How does an antibody grip a surface where oily side chains lie right beside charged ones? That is the problem posed by this site on a bacterial sulfurtransferase of the TusA family. A loop carrying Tyr14, Leu16, Trp17, Cys18 and Pro19 leads into a helix bearing Ile22 and Val23, with Trp54 nearby. Around these largely nonpolar groups sit Asp44, Asp50 and Lys57, whose charges are costly to take out of water unless they find partners.

The target sequence: MTGKTAFDREVDCYGLWCPMPIVKASEEMTRMEAGSVLKIISTDSAAEEDFRAWSRKTGNAFLECTRDGELLEIYIRKGA

The starting binder, an antibody Fv: VH: EVQLEESGPELVRPGTSVKISCKASGYTSSLPIIGWVKQRPGHGFEWIGDILMEFDLITNNEKFRGKAILTADTSSSTAYMQLSSLTSEDSAVYFCARRLTASDKTEYWGQGTSVTVSS VL: DIVLTQAAFSNPVTLGASASISCRSSKSYNPSLPYTYLYWYLQKPGQSPQLLIYQVSNRASGAPDRFSGSGSGTDFTLRISRVEAEDVGVYYCAQQDSRTLTFGGGTKLEIK

Binder residues are marked HC (heavy chain) or LC (light chain) and numbered sequentially along each chain, without a standard antibody scheme; unmarked residues belong to the target. All structures and binding outcomes here are computational estimates, and none has been measured.

At the outset, HC CDR-H1 and CDR-H2 cover the helical part of the site, while LC CDR-L1 and CDR-L3 meet the loop and the acidic residues. Each mutant is built on, and compared with, the best design so far, called the incumbent.

LC Ser98, in CDR-L3, lies against Trp17 and hydrogen-bonds to Asp44. Weaker or stronger in the prediction: the binder with LC S98K?

Result: Stronger, by prediction, so LC S98K is carried forward. The lysine keeps the Trp17 contact but gives up the hydrogen bond. Elsewhere, HC Leu52 gains Pro19, while LC Leu33 leaves Thr43 and LC Gln96 loses its hydrogen bond to the Cys18 backbone. A positive charge may suit the acidic neighborhood, but the lysine forms no salt bridge, and the contacts alone do not explain the gain.

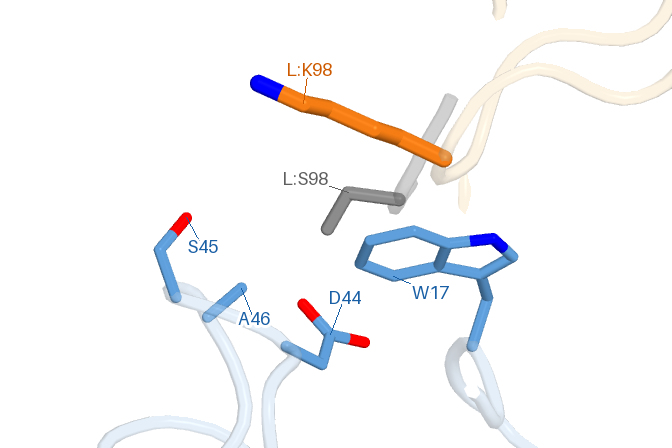
LC S98K near Trp17 and Asp44, with the old side chain in gray, the new one in orange and target residues in blue. Dashes in these pictures mark polar contacts in a single prediction; the text counts only contacts that most of the models share.

HC Leu31 touches Val23, HC Ile33 touches Pro19, HC Phe55 rests on Ile22, Trp54 and Thr58, and HC Thr59 grazes Cys18. Is the HC L31N + I33Y + F55H + T59S mutant predicted to bind the target more tightly than the incumbent?

Result: No; predicted binding is far weaker. The complex cannot be modelled reliably, so there are no new contacts to read. Putting more polar groups against a nonpolar surface is a plausible cause, though the blame cannot be assigned to any one mutation.

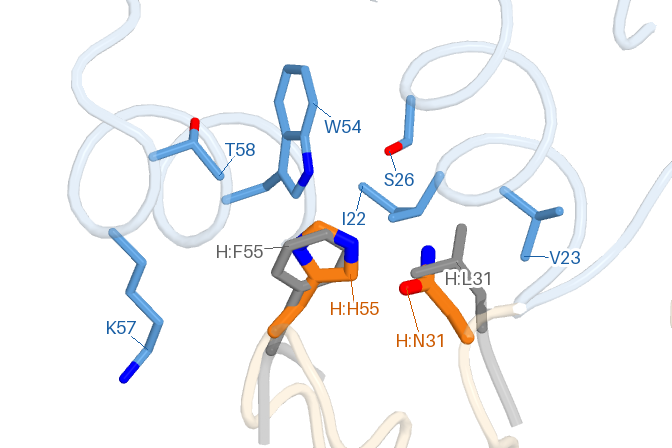
HC F55H and HC L31N, shown with Ile22, Val23, Trp54 and Thr58.

Besides the contacts of HC Leu31 and HC Phe55 just described, the incumbent has HC Asp56 in a salt bridge with Lys57 and LC Leu33 against Tyr14. Is HC L31M + HC F55L + HC D56E + LC L33M deleterious to predicted binding?

Result: Yes, it is predicted to be deleterious. LC Met33 retains Tyr14, but HC Met31 only brushes Ile22 and Val23, and HC Glu56 finds no lasting partner. HC Leu55 meets Trp54 and Lys57 while letting go of Ile22 and Thr58, and HC Leu57 also loses Ile22. Mutations that look conservative probably add up to a looser fit on the helices.

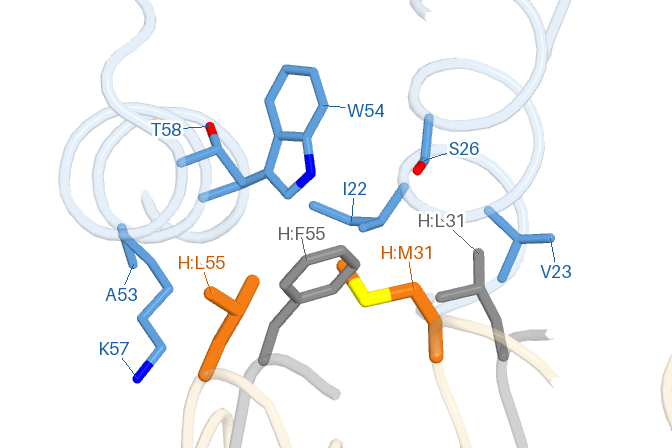
HC F55L and HC L31M, shown with Ile22, Val23, Trp54 and Lys57.

LC Asp97, in CDR-L3, has no consistent contact with the target. Is the LC D97F mutant modelled as a poorer binder than the incumbent?

Result: No, it is computed to be about equivalent, and the incumbent stays. The phenylalanine does not engage the target either, which likely explains why so large a chemical change matters so little.

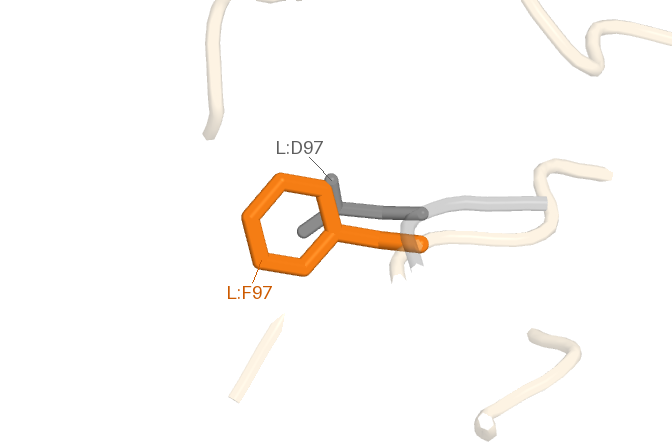
LC D97F, with no target residue close enough to be drawn.

LC Ser32, in CDR-L1, only skims Tyr14. Would the LC S32P mutant be expected to bind less well than the incumbent?

Result: Yes, weaker binding is predicted. The proline skims Tyr14 too, and LC Leu33 and LC Tyr37 even pick up packing against Thr43 and Gly15, respectively. These contacts do not account for the loss. Proline restricts the backbone and removes an amide hydrogen, which might disfavor the shape this CDR needs.

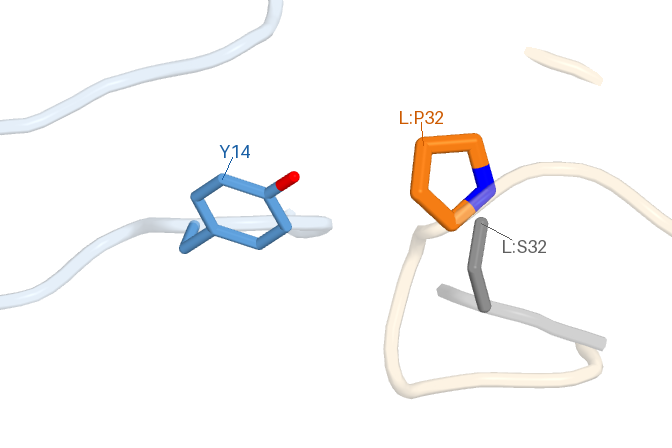
LC S32P beside Tyr14.

In CDR-H2, HC Leu52 sits on Pro19, Ile22 and Val23, HC Glu54 just reaches Lys57, and HC Leu57 touches Ile22; LC Ser32 still skims Tyr14. Weaker or stronger, as computed: the binder with HC L52M + HC E54D + HC L57I + LC S32T?

Result: Much weaker in the prediction, with no trustworthy bound arrangement. Each mutation preserves chemical class while altering length or branching. The shape of the side chains around Ile22 may therefore matter, although this combination cannot show which change does the harm.

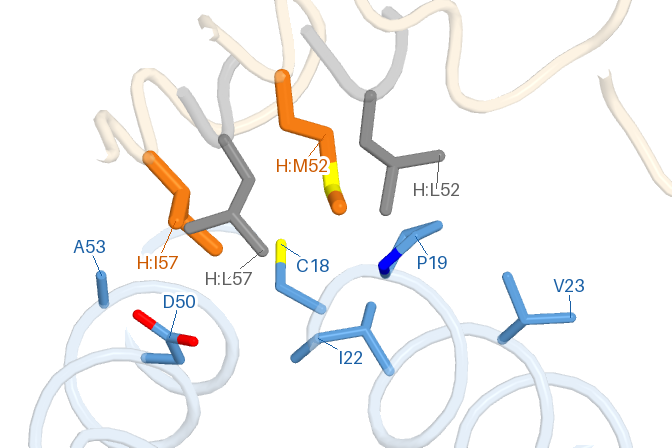
HC L52M and HC L57I, shown with Pro19, Ile22, Val23 and Asp50.

HC Leu57 packs against Ile22 alone. Is the HC L57M mutant expected to bind the target more tightly than the incumbent?

Result: Yes, it is predicted to bind more tightly, and it becomes the incumbent. The methionine keeps Ile22 and extends to Asp50, Trp54 and Lys57. LC Leu33 regains Thr43, while HC Asp56 loses its salt bridge to Lys57. A longer, unbranched side chain seems to fill the space between the helices well enough to outweigh that lost ion pair.

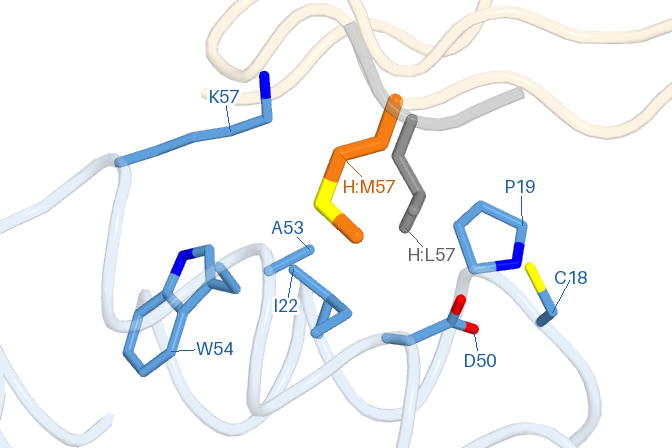
HC L57M among Ile22, Asp50, Trp54 and Lys57.

HC Phe55 now covers Ile22, Ser26, Trp54 and Thr58 and makes a backbone hydrogen bond with Lys57. Is HC F55Y deleterious to computed binding?

Result: No, it is predicted to be roughly neutral, and phenylalanine is retained. Tyrosine preserves all these contacts and adds a hydrogen bond to Ser26. The ring probably does the work, with the new bond merely repaying the hydroxyl for the water it gives up.

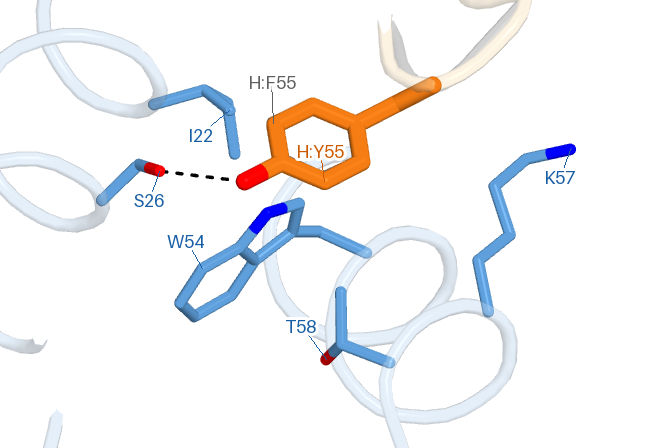
HC F55Y, shown with Ile22, Ser26, Trp54, Lys57 and Thr58.

HC Leu52 and HC Phe55 both press on Ile22 and its surroundings, HC Ala102 in CDR-H3 has no stable contact, and LC Pro34 lies on Tyr14 and Gly15. Is the HC L52K + HC F55L + HC A102T + LC P34G mutant predicted to be a poorer binder than the incumbent?

Result: Yes, a far poorer one by prediction, and its placement on the target is uncertain. A charge on the nonpolar patch, a missing aromatic ring and a floppier CDR-L1 could each contribute, but their effects cannot be separated.

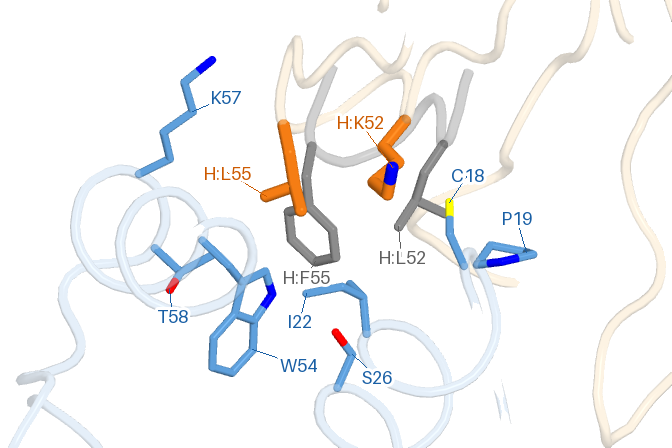
HC F55L and HC L52K, shown with Pro19, Ile22, Trp54 and Thr58.

LC Gln96, in CDR-L3, leans on Trp17. Would the LC Q96Y mutant be predicted to bind less well than the incumbent?

Result: Yes, weaker binding is expected, and the incumbent stands. Yet the tyrosine keeps Trp17 and adds a hydrogen bond to the Cys18 backbone. Nothing in these contacts explains the decline, a reminder that an extra hydrogen bond need not improve a design.

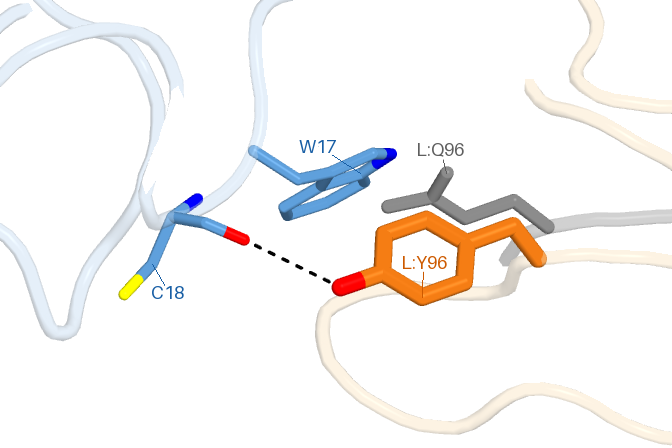
LC Q96Y beside Trp17 and Cys18.

LC Tyr37 hydrogen-bonds to the Gly15 backbone and, like LC Gln96, packs against Trp17, while HC Ala102 and LC Asp97 have no regular partners. Weaker or stronger in the prediction: the binder with HC A102L + LC Y37F + LC Q96Y + LC D97F?

Result: Stronger, as modelled, and all four mutations pass into the incumbent. HC Leu102 reaches Leu16, and LC Phe37 trades the hydrogen bond for packing on Leu16 while keeping Trp17. LC Tyr96 again holds Trp17 and bonds to the Cys18 backbone, and LC Phe97 grazes Trp17. HC Thr101 gains Met20 and LC Arg99 gains a salt bridge to Asp44, though LC Leu33 loses Thr43 and LC Pro34 loses Gly15.

Fuller burial of Leu16 and Trp17 is a reasonable explanation. Since LC Q96Y alone was unfavorable and LC D97F alone neutral, the benefit presumably comes from the other mutations or from the way the set fits together.

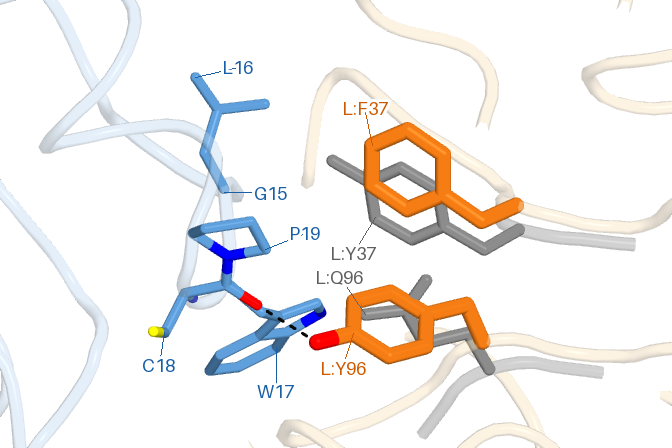
LC Y37F and LC Q96Y, shown with Gly15, Leu16, Trp17 and Cys18.

HC Leu52 continues to span Pro19, Ile22 and Val23. Is the HC L52V mutant predicted to bind the target more tightly than the incumbent?

Result: No; computed binding is weaker. Valine holds only Pro19, and although HC Ile33 picks up Val23, this apparently does not compensate. The side chain is still nonpolar but probably too short to cover the patch.

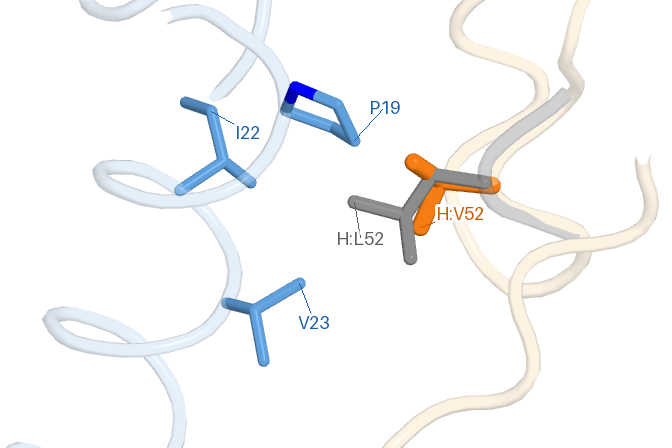
HC L52V, shown with Pro19, Ile22 and Val23.

HC Asp56 now only brushes Lys57, HC Leu102 touches Leu16, and LC Leu33 touches Tyr14. LC Arg99 lies along Trp17, Cys18, Asp44 and Ala46, forming salt bridges with Asp44 and Asp50. Is HC D56E + HC L102F + LC L33P + LC R99N deleterious to modelled binding?

Result: Yes, it is predicted to be severely deleterious. HC Glu56 remains marginal, and HC Phe102 spreads over Leu16, Met20 and Lys24. However, LC Pro33 leaves Tyr14, and LC Asn99 keeps only faint contact with Trp17 and Cys18. The HC Thr101 contact with Met20 and the LC Tyr96 hydrogen bond also disappear. The lost salt bridges are a likely cause, though the other mutations may share the blame.

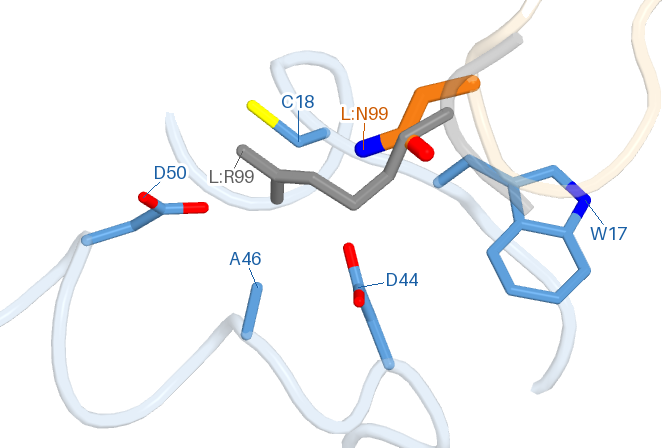
LC R99N, shown with Trp17, Cys18, Asp44 and Asp50.

In the incumbent, LC Arg99 still pairs with both Asp44 and Asp50 and packs on Trp17, Cys18 and Ala46. Is the LC R99K mutant computed to be a poorer binder?

Result: Yes, it is predicted to be much poorer. Lysine retains just the Cys18 contact and the Asp50 salt bridge, so positive charge alone appears insufficient. Arginine's broad, flat guanidinium group can engage both carboxylates while packing against its neighbors, which lysine's compact amine and the short, neutral asparagine seem unable to do.

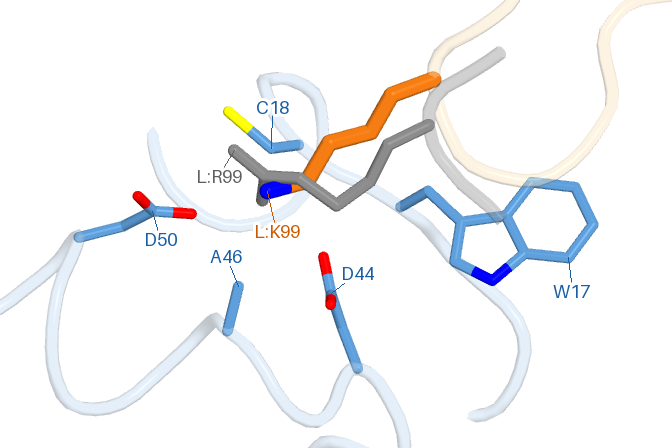
LC R99K, shown with Trp17, Cys18, Asp44, Ala46 and Asp50.

Consider again HC Leu52, on Pro19, Ile22 and Val23. Would the HC L52Y mutant be expected to bind less well than the incumbent?

Result: Yes, weaker binding is predicted. Tyrosine keeps Ile22 and Val23 but misses Pro19, and HC Leu31 loses Val23. With both a smaller and a larger side chain faring worse, this spot seems to select for leucine's size and shape.

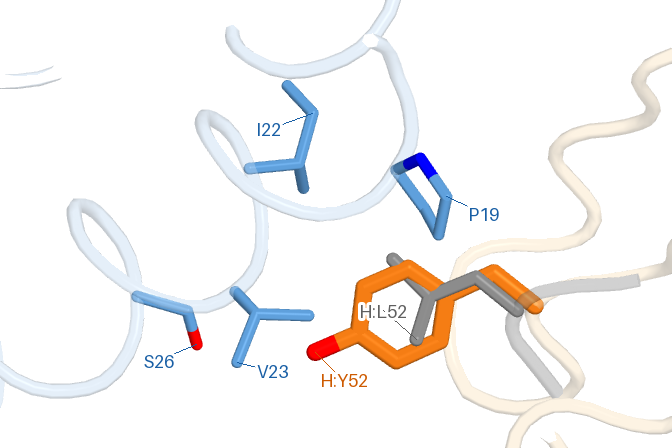
HC L52Y, shown with Pro19, Ile22, Val23 and Ser26.

LC Phe37 rests against Leu16 and Trp17. Weaker or stronger, as computed: the binder with LC F37N?

Result: Far weaker, according to the model. Asparagine scarcely reaches Trp17. LC Pro34 regains Gly15, but HC Leu102 loses Leu16 and HC Thr101 loses Met20. The ring thus appears to support a nonpolar cluster shared by both chains, which a small polar residue cannot sustain.

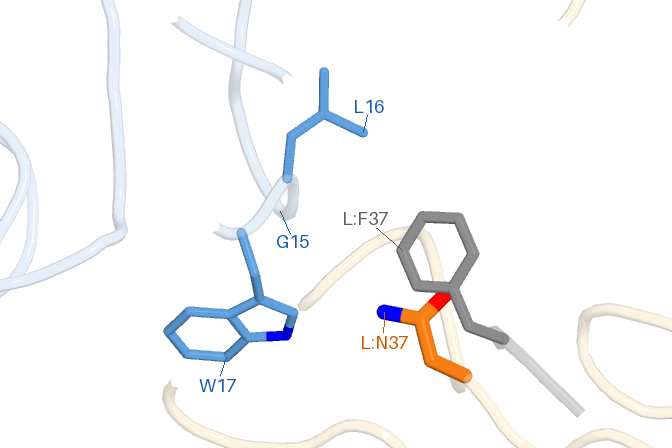
LC F37N, shown with Gly15, Leu16 and Trp17.

The best design overall carries HC L57M + HC A102L + LC Y37F + LC Q96Y + LC D97F + LC S98K. It is predicted to bind far better than the starting antibody, and its interface is modelled with confidence.

Its sequence: VH: EVQLEESGPELVRPGTSVKISCKASGYTSSLPIIGWVKQRPGHGFEWIGDILMEFDMITNNEKFRGKAILTADTSSSTAYMQLSSLTSEDSAVYFCARRLTLSDKTEYWGQGTSVTVSS VL: DIVLTQAAFSNPVTLGASASISCRSSKSYNPSLPYTFLYWYLQKPGQSPQLLIYQVSNRASGAPDRFSGSGSGTDFTLRISRVEAEDVGVYYCAQYFKRTLTFGGGTKLEIK

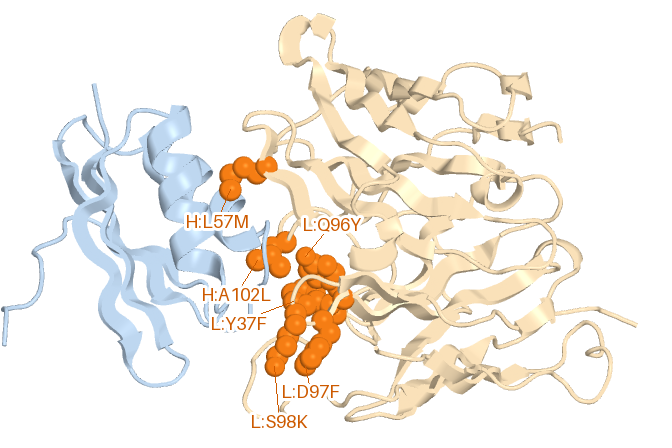
The whole final complex, with the target in pale blue, the binder in pale orange and the side chains that differ from the start as orange spheres.

What, then, does this target want from a binder? On the helical side, the predictions favor closely fitted nonpolar residues: leucine at HC 52 over Pro19, Ile22 and Val23, phenylalanine or tyrosine at HC 55, and methionine at HC 57 reaching toward Trp54. Around Leu16 and Trp17, they favor an aromatic ring at LC 37, with HC Leu102 and LC Tyr96 supported only as part of a combination. At the acidic patch, they favor arginine at LC 99, bridging Asp44 and Asp50, and lysine over serine at LC 98.

The same predictions argue against shrinking or enlarging HC Leu52, placing a small polar residue at LC 37, introducing proline at LC 32, or treating lysine as a substitute for LC Arg99. They also discourage changing several residues over the helical patch at once, and counting on an added hydrogen bond where the fit is no better.